# Mutating a minibinder against TFB5

The target is general transcription and DNA repair factor IIH subunit TFB5, from Sordariomycetes.

Target sequence: MPKARRGVLIECDPSIKSIIMNIDSENNEYILHDLDDTHLVIQENKIQDLKRKLDDRLKETVQEIERDSDSDRDVKDGKGR

Starting binder: MEEEVVLVIVAKADNEEEEKKAIKEAIKKIKEEAGDDDLEGRLYKVVIVDSKGNEYELINRIIKLT

Here is the predicted structure of the unmutated complex.
């Protein structure tokens, strides 16, 4: 009896999907199906790990612009002022 | 408190391409019946049945990432 291949449907912006695909590209361990620009099916037992890696990738990007997405006065950018 | 299953869609598929097509059609049906706002955090099942009669849950929830 094959195990159920449970997935979680992820609906997200294309930019987030691109990041997920980049994370998945090494071993193809996360994505079960690439459906369209805004939808992916991620293996259920990998979704927590994927969310963690995605969050780390987003924090790196946001750290460069997070606190000054509408302002450049935050210390985050540091050198700009 | 677990959310209630809103819709169960059963589809036949024997390969990855058919599974993708079935999931896309299921998403479309879910949005048509439940609306986009009802997707968040609700349990929707897409069950695949292959030609051998094996059943597996391909999707058991939808998560929006922003």
């Amino acid at each position: 009896m094959p195990k159920a291949r449970r997935g979680v449907l992820i609906e997200c912006d294309p930019s987030i999907k691109s990041i997920i695909m980049n994370i998945d590209s090494e071993n193809n361990e996360y994505i079960l199906h690439d459906l369209d620009d805004t939808h992916l099916v991620i293996q259920e037992n990998k979704i927590q790990d994927l969310k963690r890696k995605l969050d780390d990738r987003l924090k790196e990007t946001v750290q460069e612009i997070e606190r000054d997405s509408d302002s450049d006065r935050d210390v985050k950018d540091g050198k700009g002022r | 408190m677990e959310e209630e299953v809103v819709l169960v869609i059963v589809a036949k598929a024997d390969n990855e391409e058919e599974e993708k097509k079935a999931i896309k059609e299921a998403i479309k049906k879910i949005k048509e019946e439940a609306g986009d706002d009802d997707l968040e955090g609700r349990l929707y099942k897409v069950v695949i049945v292959d030609s051998k009669g094996n059943e597996y849950e391909l999707i058991n929830r939808i998560i929006k990432l922003t």

All structures and effects on binding here were computed from a predicted interface, not measured.

## N60I + T66N

Asn60, in the binder's third strand, hydrogen-bonded to the target's Gly7 backbone and to Glu44. The terminal Thr66 grazed target Ile16.

The mutant ranked higher and became the best design so far. Ile60 packed against Gly7, while Asn66 made only glancing contacts. Binder residues 55 and 57 gained backbone bonds to target Lys3, and Leu58 lost its bond to Gly7. Isoleucine favors strands and may have helped the pairing rearrange, though neither mutation was tested alone.

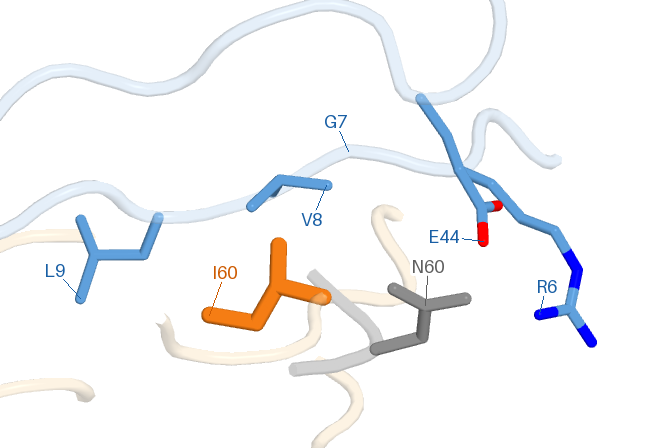
N60I near target Gly7 and Glu44, with the old side chain gray, the new one orange and target residues blue. Dashes in these pictures mark polar contacts in a single prediction; the description keeps to bonds found in a majority of the models.

## E16Q + K20M

In the binder's helix, Glu16 had no lasting target contact and Lys20 lay against target Leu35.

The pair was predicted to be neutral and was not kept. Met20 only brushed target His33 and Asp34, and Gln16 stayed clear. Neighboring binder residues gained some contacts and lost others, which may have balanced out.

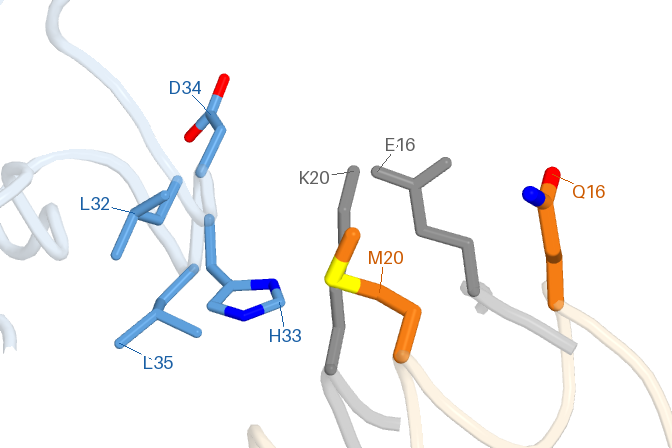
K20M and E16Q, shown with target His33, Asp34 and Leu35.

## I62T + I63A

Binder Ile62 packed on target Leu9. Ile63 touched target Val8 and paired through its backbone with Leu9 and Glu11.

This was a poorer predicted binder, with no reliable bound pose from which to read contacts. Removing hydrophobic surface from two consecutive strand positions probably undermined the pairing.

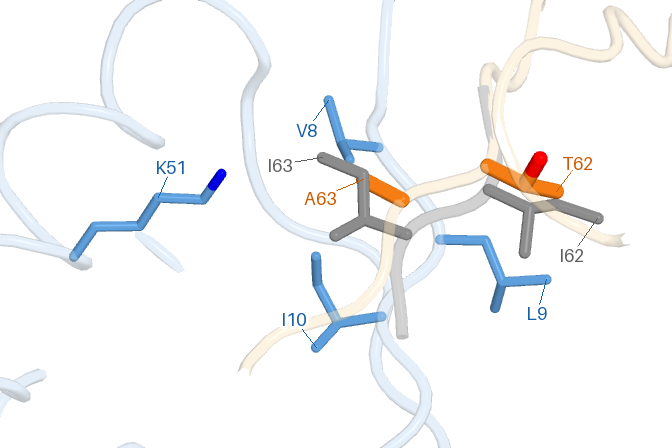
I62T and I63A beside target Val8, Leu9 and Ile10.

## K20H + L43D + R61Y

Binder Lys20 rested on target Leu35, and Leu43 sat in a loop without steady contact. Arg61 made backbone bonds to target Gly7 and Leu9 and a salt bridge to Glu44.

Together, the mutations were computed to be unfavorable. His20 hydrogen-bonded to target His33 and Asp43 formed a salt bridge with Arg6, but Tyr61 kept only the Leu9 bond. Contacts with target Lys3 and Ala4 also thinned. Looser strand pairing apparently outweighed the new polar contacts.

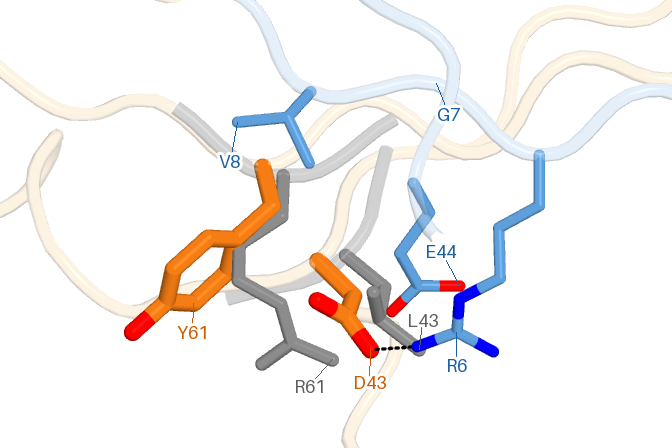
R61Y and L43D, with target Arg6, Gly7 and Glu44.

## K24L + L43I

Lys24, on the binder's helix, packed against target Leu35, while Leu43 had no regular partner.

The ranking was essentially unchanged, so neither mutation was retained. Leu24 reached target Asp36 and His39 as well as Leu35, and Ile43 stayed off the target. Broader packing brought no evident gain here.

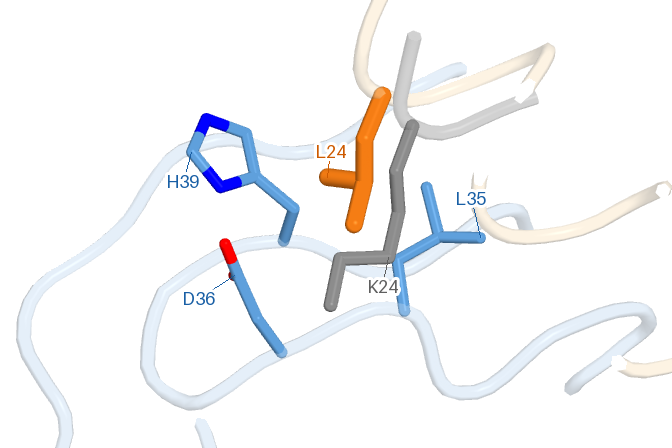
K24L facing target Leu35, Asp36 and His39.

## K24W + I59D

Binder Lys24 touched target Leu35. Ile59 leaned on target Arg6 and made backbone bonds to Arg5 and Gly7.

The mutant ranked lower. Trp24 covered Leu35, Asp36 and His39, and Asp59 kept the old contacts without forming a salt bridge to Arg6. Binder residues 55 and 56 lost contacts with target Lys3. Aspartate's low strand propensity could be responsible, as could tryptophan's bulk.

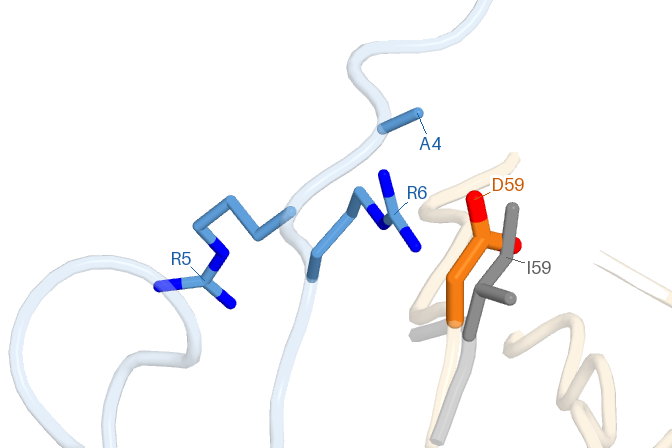
I59D alongside target Ala4, Arg5 and Arg6.

## E57D + I63V

Binder Glu57 paired with the backbone of target Lys3 and Arg5 and packed on Ala4. Ile63 touched target Val8 while pairing with Leu9 and Glu11.

These were predicted to be neutral and were left behind. Both new residues preserved the contacts, and Val63 added target Ile10, although binder Glu55 lost its Lys3 bond. Backbone pairing can plausibly tolerate such conservative shortening.

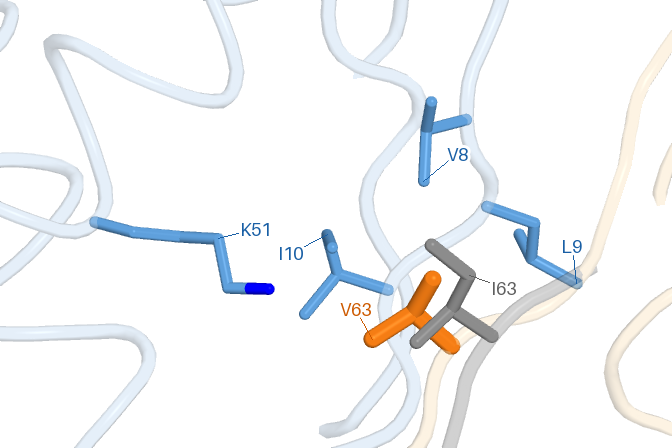
I63V near target Val8, Ile10 and Lys51.

## A34L + L65I

Ala34, in the binder's helix, made no steady target contact. Leu65 packed on target Ile10 and Ile16 and bonded to the Glu11 backbone.

The result was a better predicted binder, and both mutations were carried forward. Ile65 kept Ile10 and Glu11 but exchanged Ile16 for target Leu54. Its branched shape may fit this hydrophobic patch better, though Leu34, still off the target, could have helped the binder's fold.

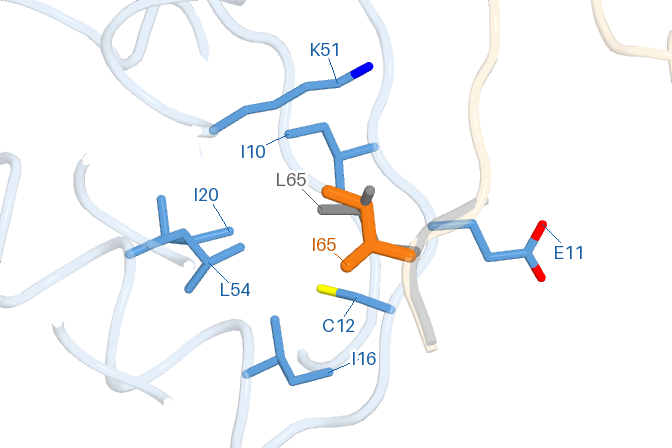
L65I among target Ile10, Ile16 and Leu54.

## Y56F + I60T

Binder Tyr56 skimmed target Lys3, and Ile60 packed against target Gly7.

This mutant ranked far lower. Phe56 had no lasting contact, Thr60 only grazed Gly7 and Leu9, and binder Glu57 lost its backbone bond to Lys3. Glycine leaves room for a hydrophobic neighbor, which threonine may supply poorly. That fits the earlier gain with N60I, although Y56F may have contributed.

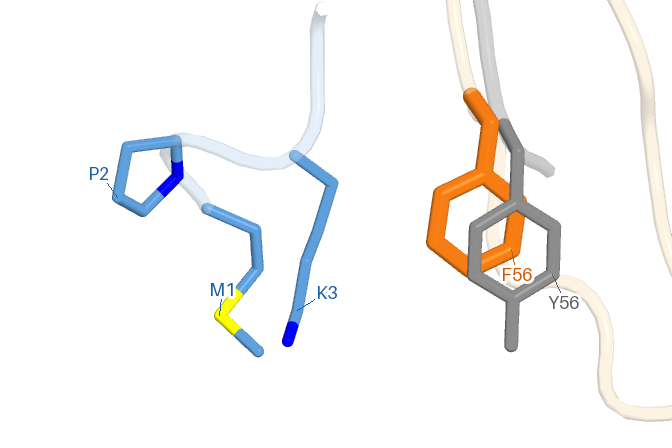
Y56F next to target Met1, Pro2 and Lys3.

## K24L + E55P

Binder Lys24 now lay against target Leu35 and Asp36. Glu55, early in the third strand, made only slight contact with target Pro2 and Lys3.

The combination was computed to be favorable and became the best design so far. Leu24 added target His39, Pro55 made a backbone bond to Lys3, and binder Tyr56 gained packing and a hydrogen bond with target His33. Since K24L had been neutral alongside L43I, proline steadying the strand's start seemed the likelier cause.

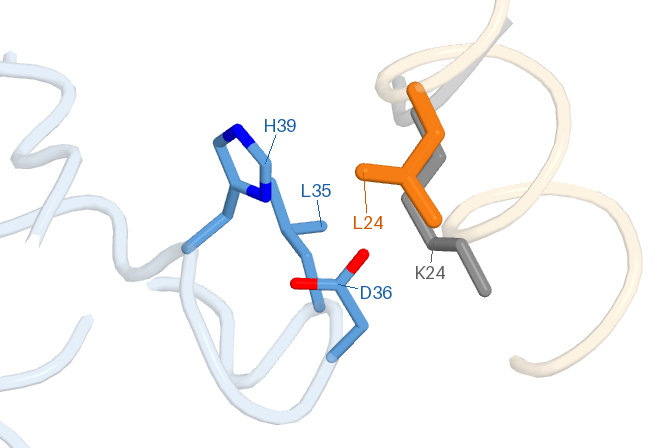
K24L with target Leu35, Asp36 and His39.

## K29E + Y56D

Lys29, in the binder's helix, had no regular target partner. Tyr56 packed on target Lys3, Arg5 and His33, also hydrogen-bonding to His33.

The pair was predicted to be deleterious. Asp56 merely brushed Lys3, and Glu29 stayed clear. Losing the ring's contacts may have mattered, but so might the charge reversal in the helix.

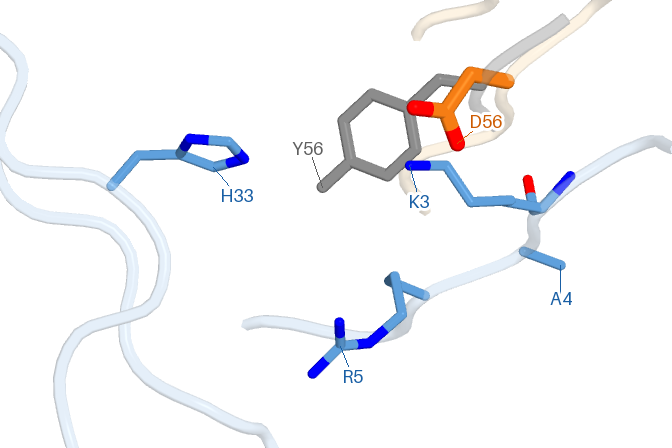
Y56D beside target Lys3, Arg5 and His33.

## V6E + Y56D

Binder Val6 made no steady target contact, while Tyr56 again spanned target Lys3, Arg5 and His33.

The mutant ranked lower than the best design so far. Asp56 packed only on Lys3, and Glu6 did not engage the target. Binder Arg61 gained contact with target Val8. A charge replacing valine might have disturbed the binder itself, so the cause remained ambiguous.

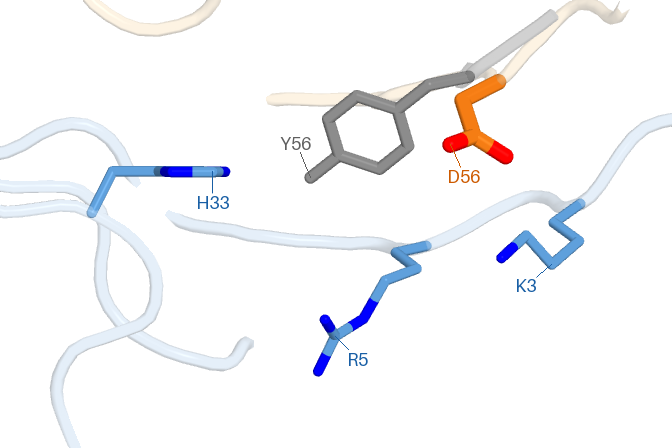
Y56D, with target Lys3, Arg5 and His33 drawn.

## R42K + Y56D

Arg42 sat in a binder loop with no lasting target contact, and Tyr56 still touched target Lys3, Arg5 and His33.

This too was a poorer predicted binder. Asp56 hydrogen-bonded to the Lys3 backbone, and Lys42 found no partner. Because R42K is conservative, suspicion fell on Y56D, without proof.

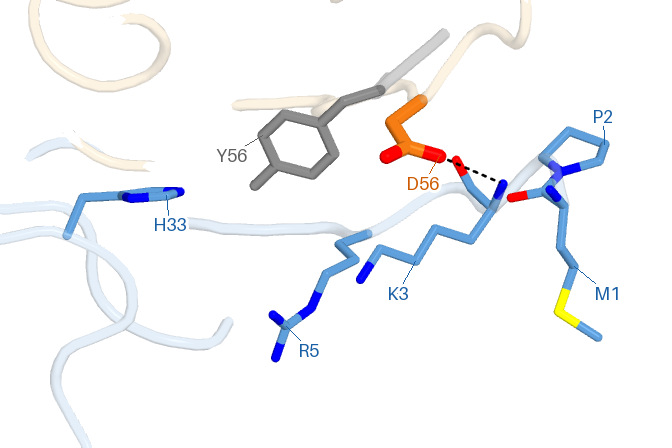
Y56D near target Pro2, Lys3, Arg5 and His33.

## M1S + L39V + Y56D

Neither the binder's Met1 nor its loop residue Leu39 contacted the target consistently. Tyr56 held its contacts with target Lys3, Arg5 and His33.

The triple mutant was predicted to be beneficial, and all three mutations were kept. Asp56 packed on Lys3 alone, while Ser1 and Val39 stayed off the target. The contacts did not explain the gain. Tyrosine was evidently dispensable in this setting, and the effect of Y56D seemed to depend on its companions.

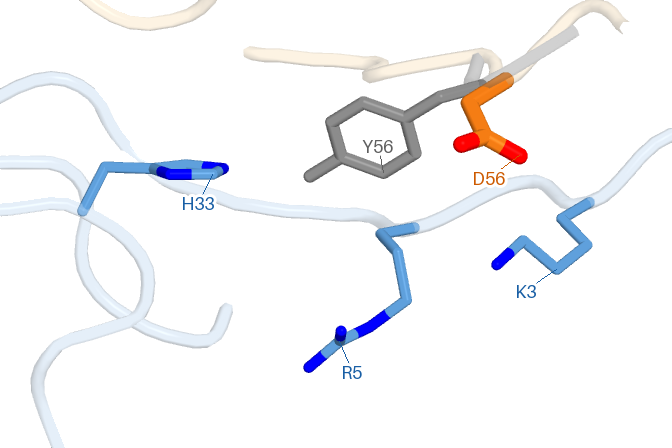
Y56D shown against target Lys3, Arg5 and His33.

## V47I + R61L

Val47, in the binder's second strand, had no steady target contact. Arg61 paired with the backbone of target Gly7 and Leu9.

The mutations were computed to be unfavorable. Leu61 kept both bonds and Ile47 remained uninvolved, but binder Asp56 and Glu57 lost their hold on target Lys3. As with R61Y, replacing arginine accompanied fraying at the strand's start, perhaps because its positive charge helped position the strand.

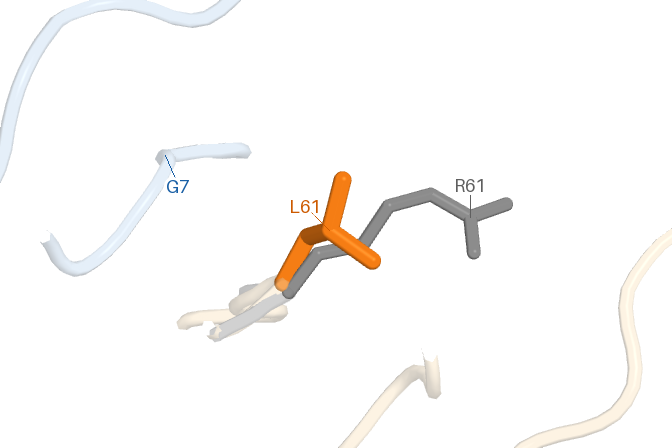
R61L next to target Gly7.

## E19S + K31N + R61H

On the binder's helix, Glu19 grazed target His33 and Lys31 formed a salt bridge with target Glu11. Arg61 bonded to the Gly7 and Leu9 backbone.

This was a much poorer predicted binder. His61 preserved the pairing, but Ser19 lost contact and Asn31 only brushed Glu11. Binder Ile23 let go of His33, and Asp56 of target Lys3. Losing the salt bridge probably added to any cost of replacing Arg61.

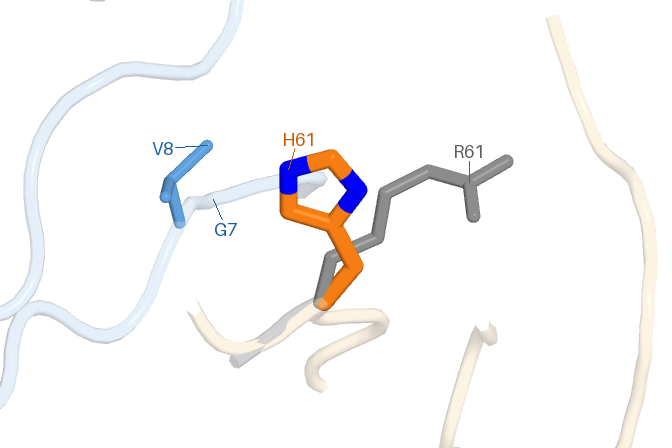
R61H beside target Gly7 and Val8.

## L24K + I63L

Binder Leu24 covered target Leu35, Asp36 and His39. Ile63 packed on target Val8 and Ile10 and paired with Leu9 and Glu11.

The mutant ranked about level and was not adopted. Lys24 gave up His39 but formed a salt bridge with Asp36, a plausibly even trade. Leu63 reproduced the isoleucine's contacts, suggesting that several aliphatic shapes fit there.

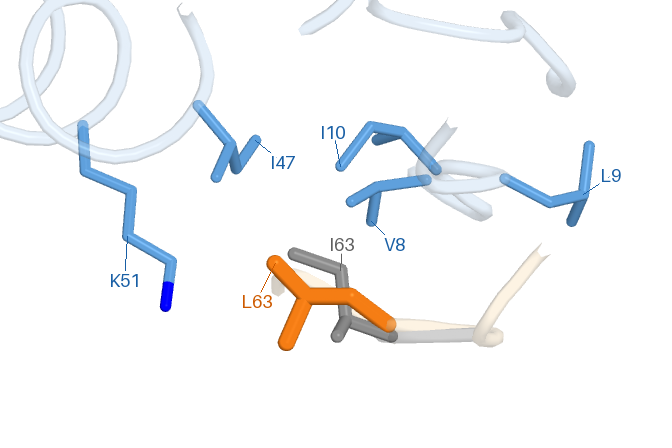
I63L among target Val8, Ile10, Ile47 and Lys51.

## E19R + I59K + N66V

Binder Glu19 lightly touched target His33, and Asn66 had no steady partner. Ile59 lay on target Arg6 and paired with Arg5 and Gly7.

The set was predicted to be neutral and was not kept. Arg19 packed on His33 and Val66 stayed free. Lys59 preserved the pairing and packing despite the like charge of Arg6, possibly because its long chain suits a strand better than aspartate does.

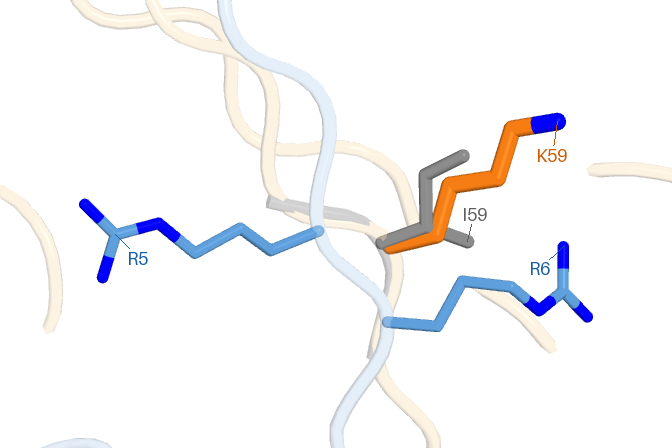
I59K alongside target Arg5 and Arg6.

## The final design

The best design overall carried M1S + K24L + A34L + L39V + E55P + Y56D + N60I + L65I + T66N. It ranked far higher than the start, with a confidently predicted interface.

Final binder: SEEEVVLVIVAKADNEEEEKKAILEAIKKIKEELGDDDVEGRLYKVVIVDSKGNPDELIIRIIKIN

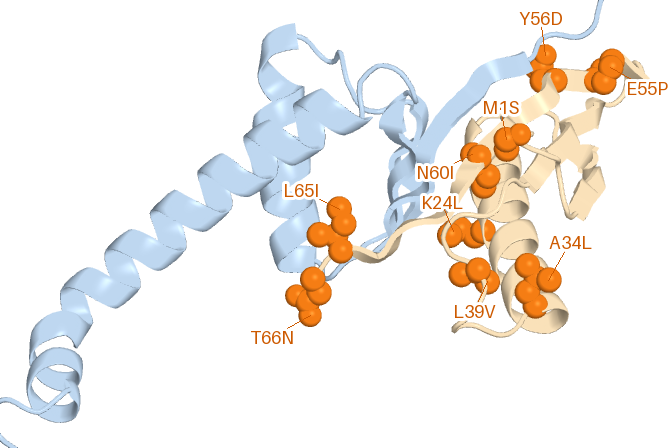
The final complex, with the target pale blue, the binder pale orange and side chains that differ from the start as orange spheres.

## What the predictions favor against TFB5

The predictions favor a binder strand paired with the target from Lys3 to Glu11, through the backbones of binder positions 57, 59, 61, 63 and 65. Hydrophobic side chains support it: Ile60 on target Gly7, Ile62 on Leu9, isoleucine, valine or leucine at 63 on Val8 and Ile10, and Ile65 on Ile10 and Leu54. Proline suits position 55, while the preference at 56 depends on context.

On the binder's helix, the favored arrangement places Ile23 against target His33 and Leu35, Ile27 against Leu9, and Lys31 in a salt bridge with Glu11. Position 24 accepts leucine or lysine.

The predictions argue against shrinking binder positions 62 and 63 together, placing threonine at 60 or aspartate at 59, and replacing Arg61 or Lys31. Each came with other mutations, so these warnings are provisional.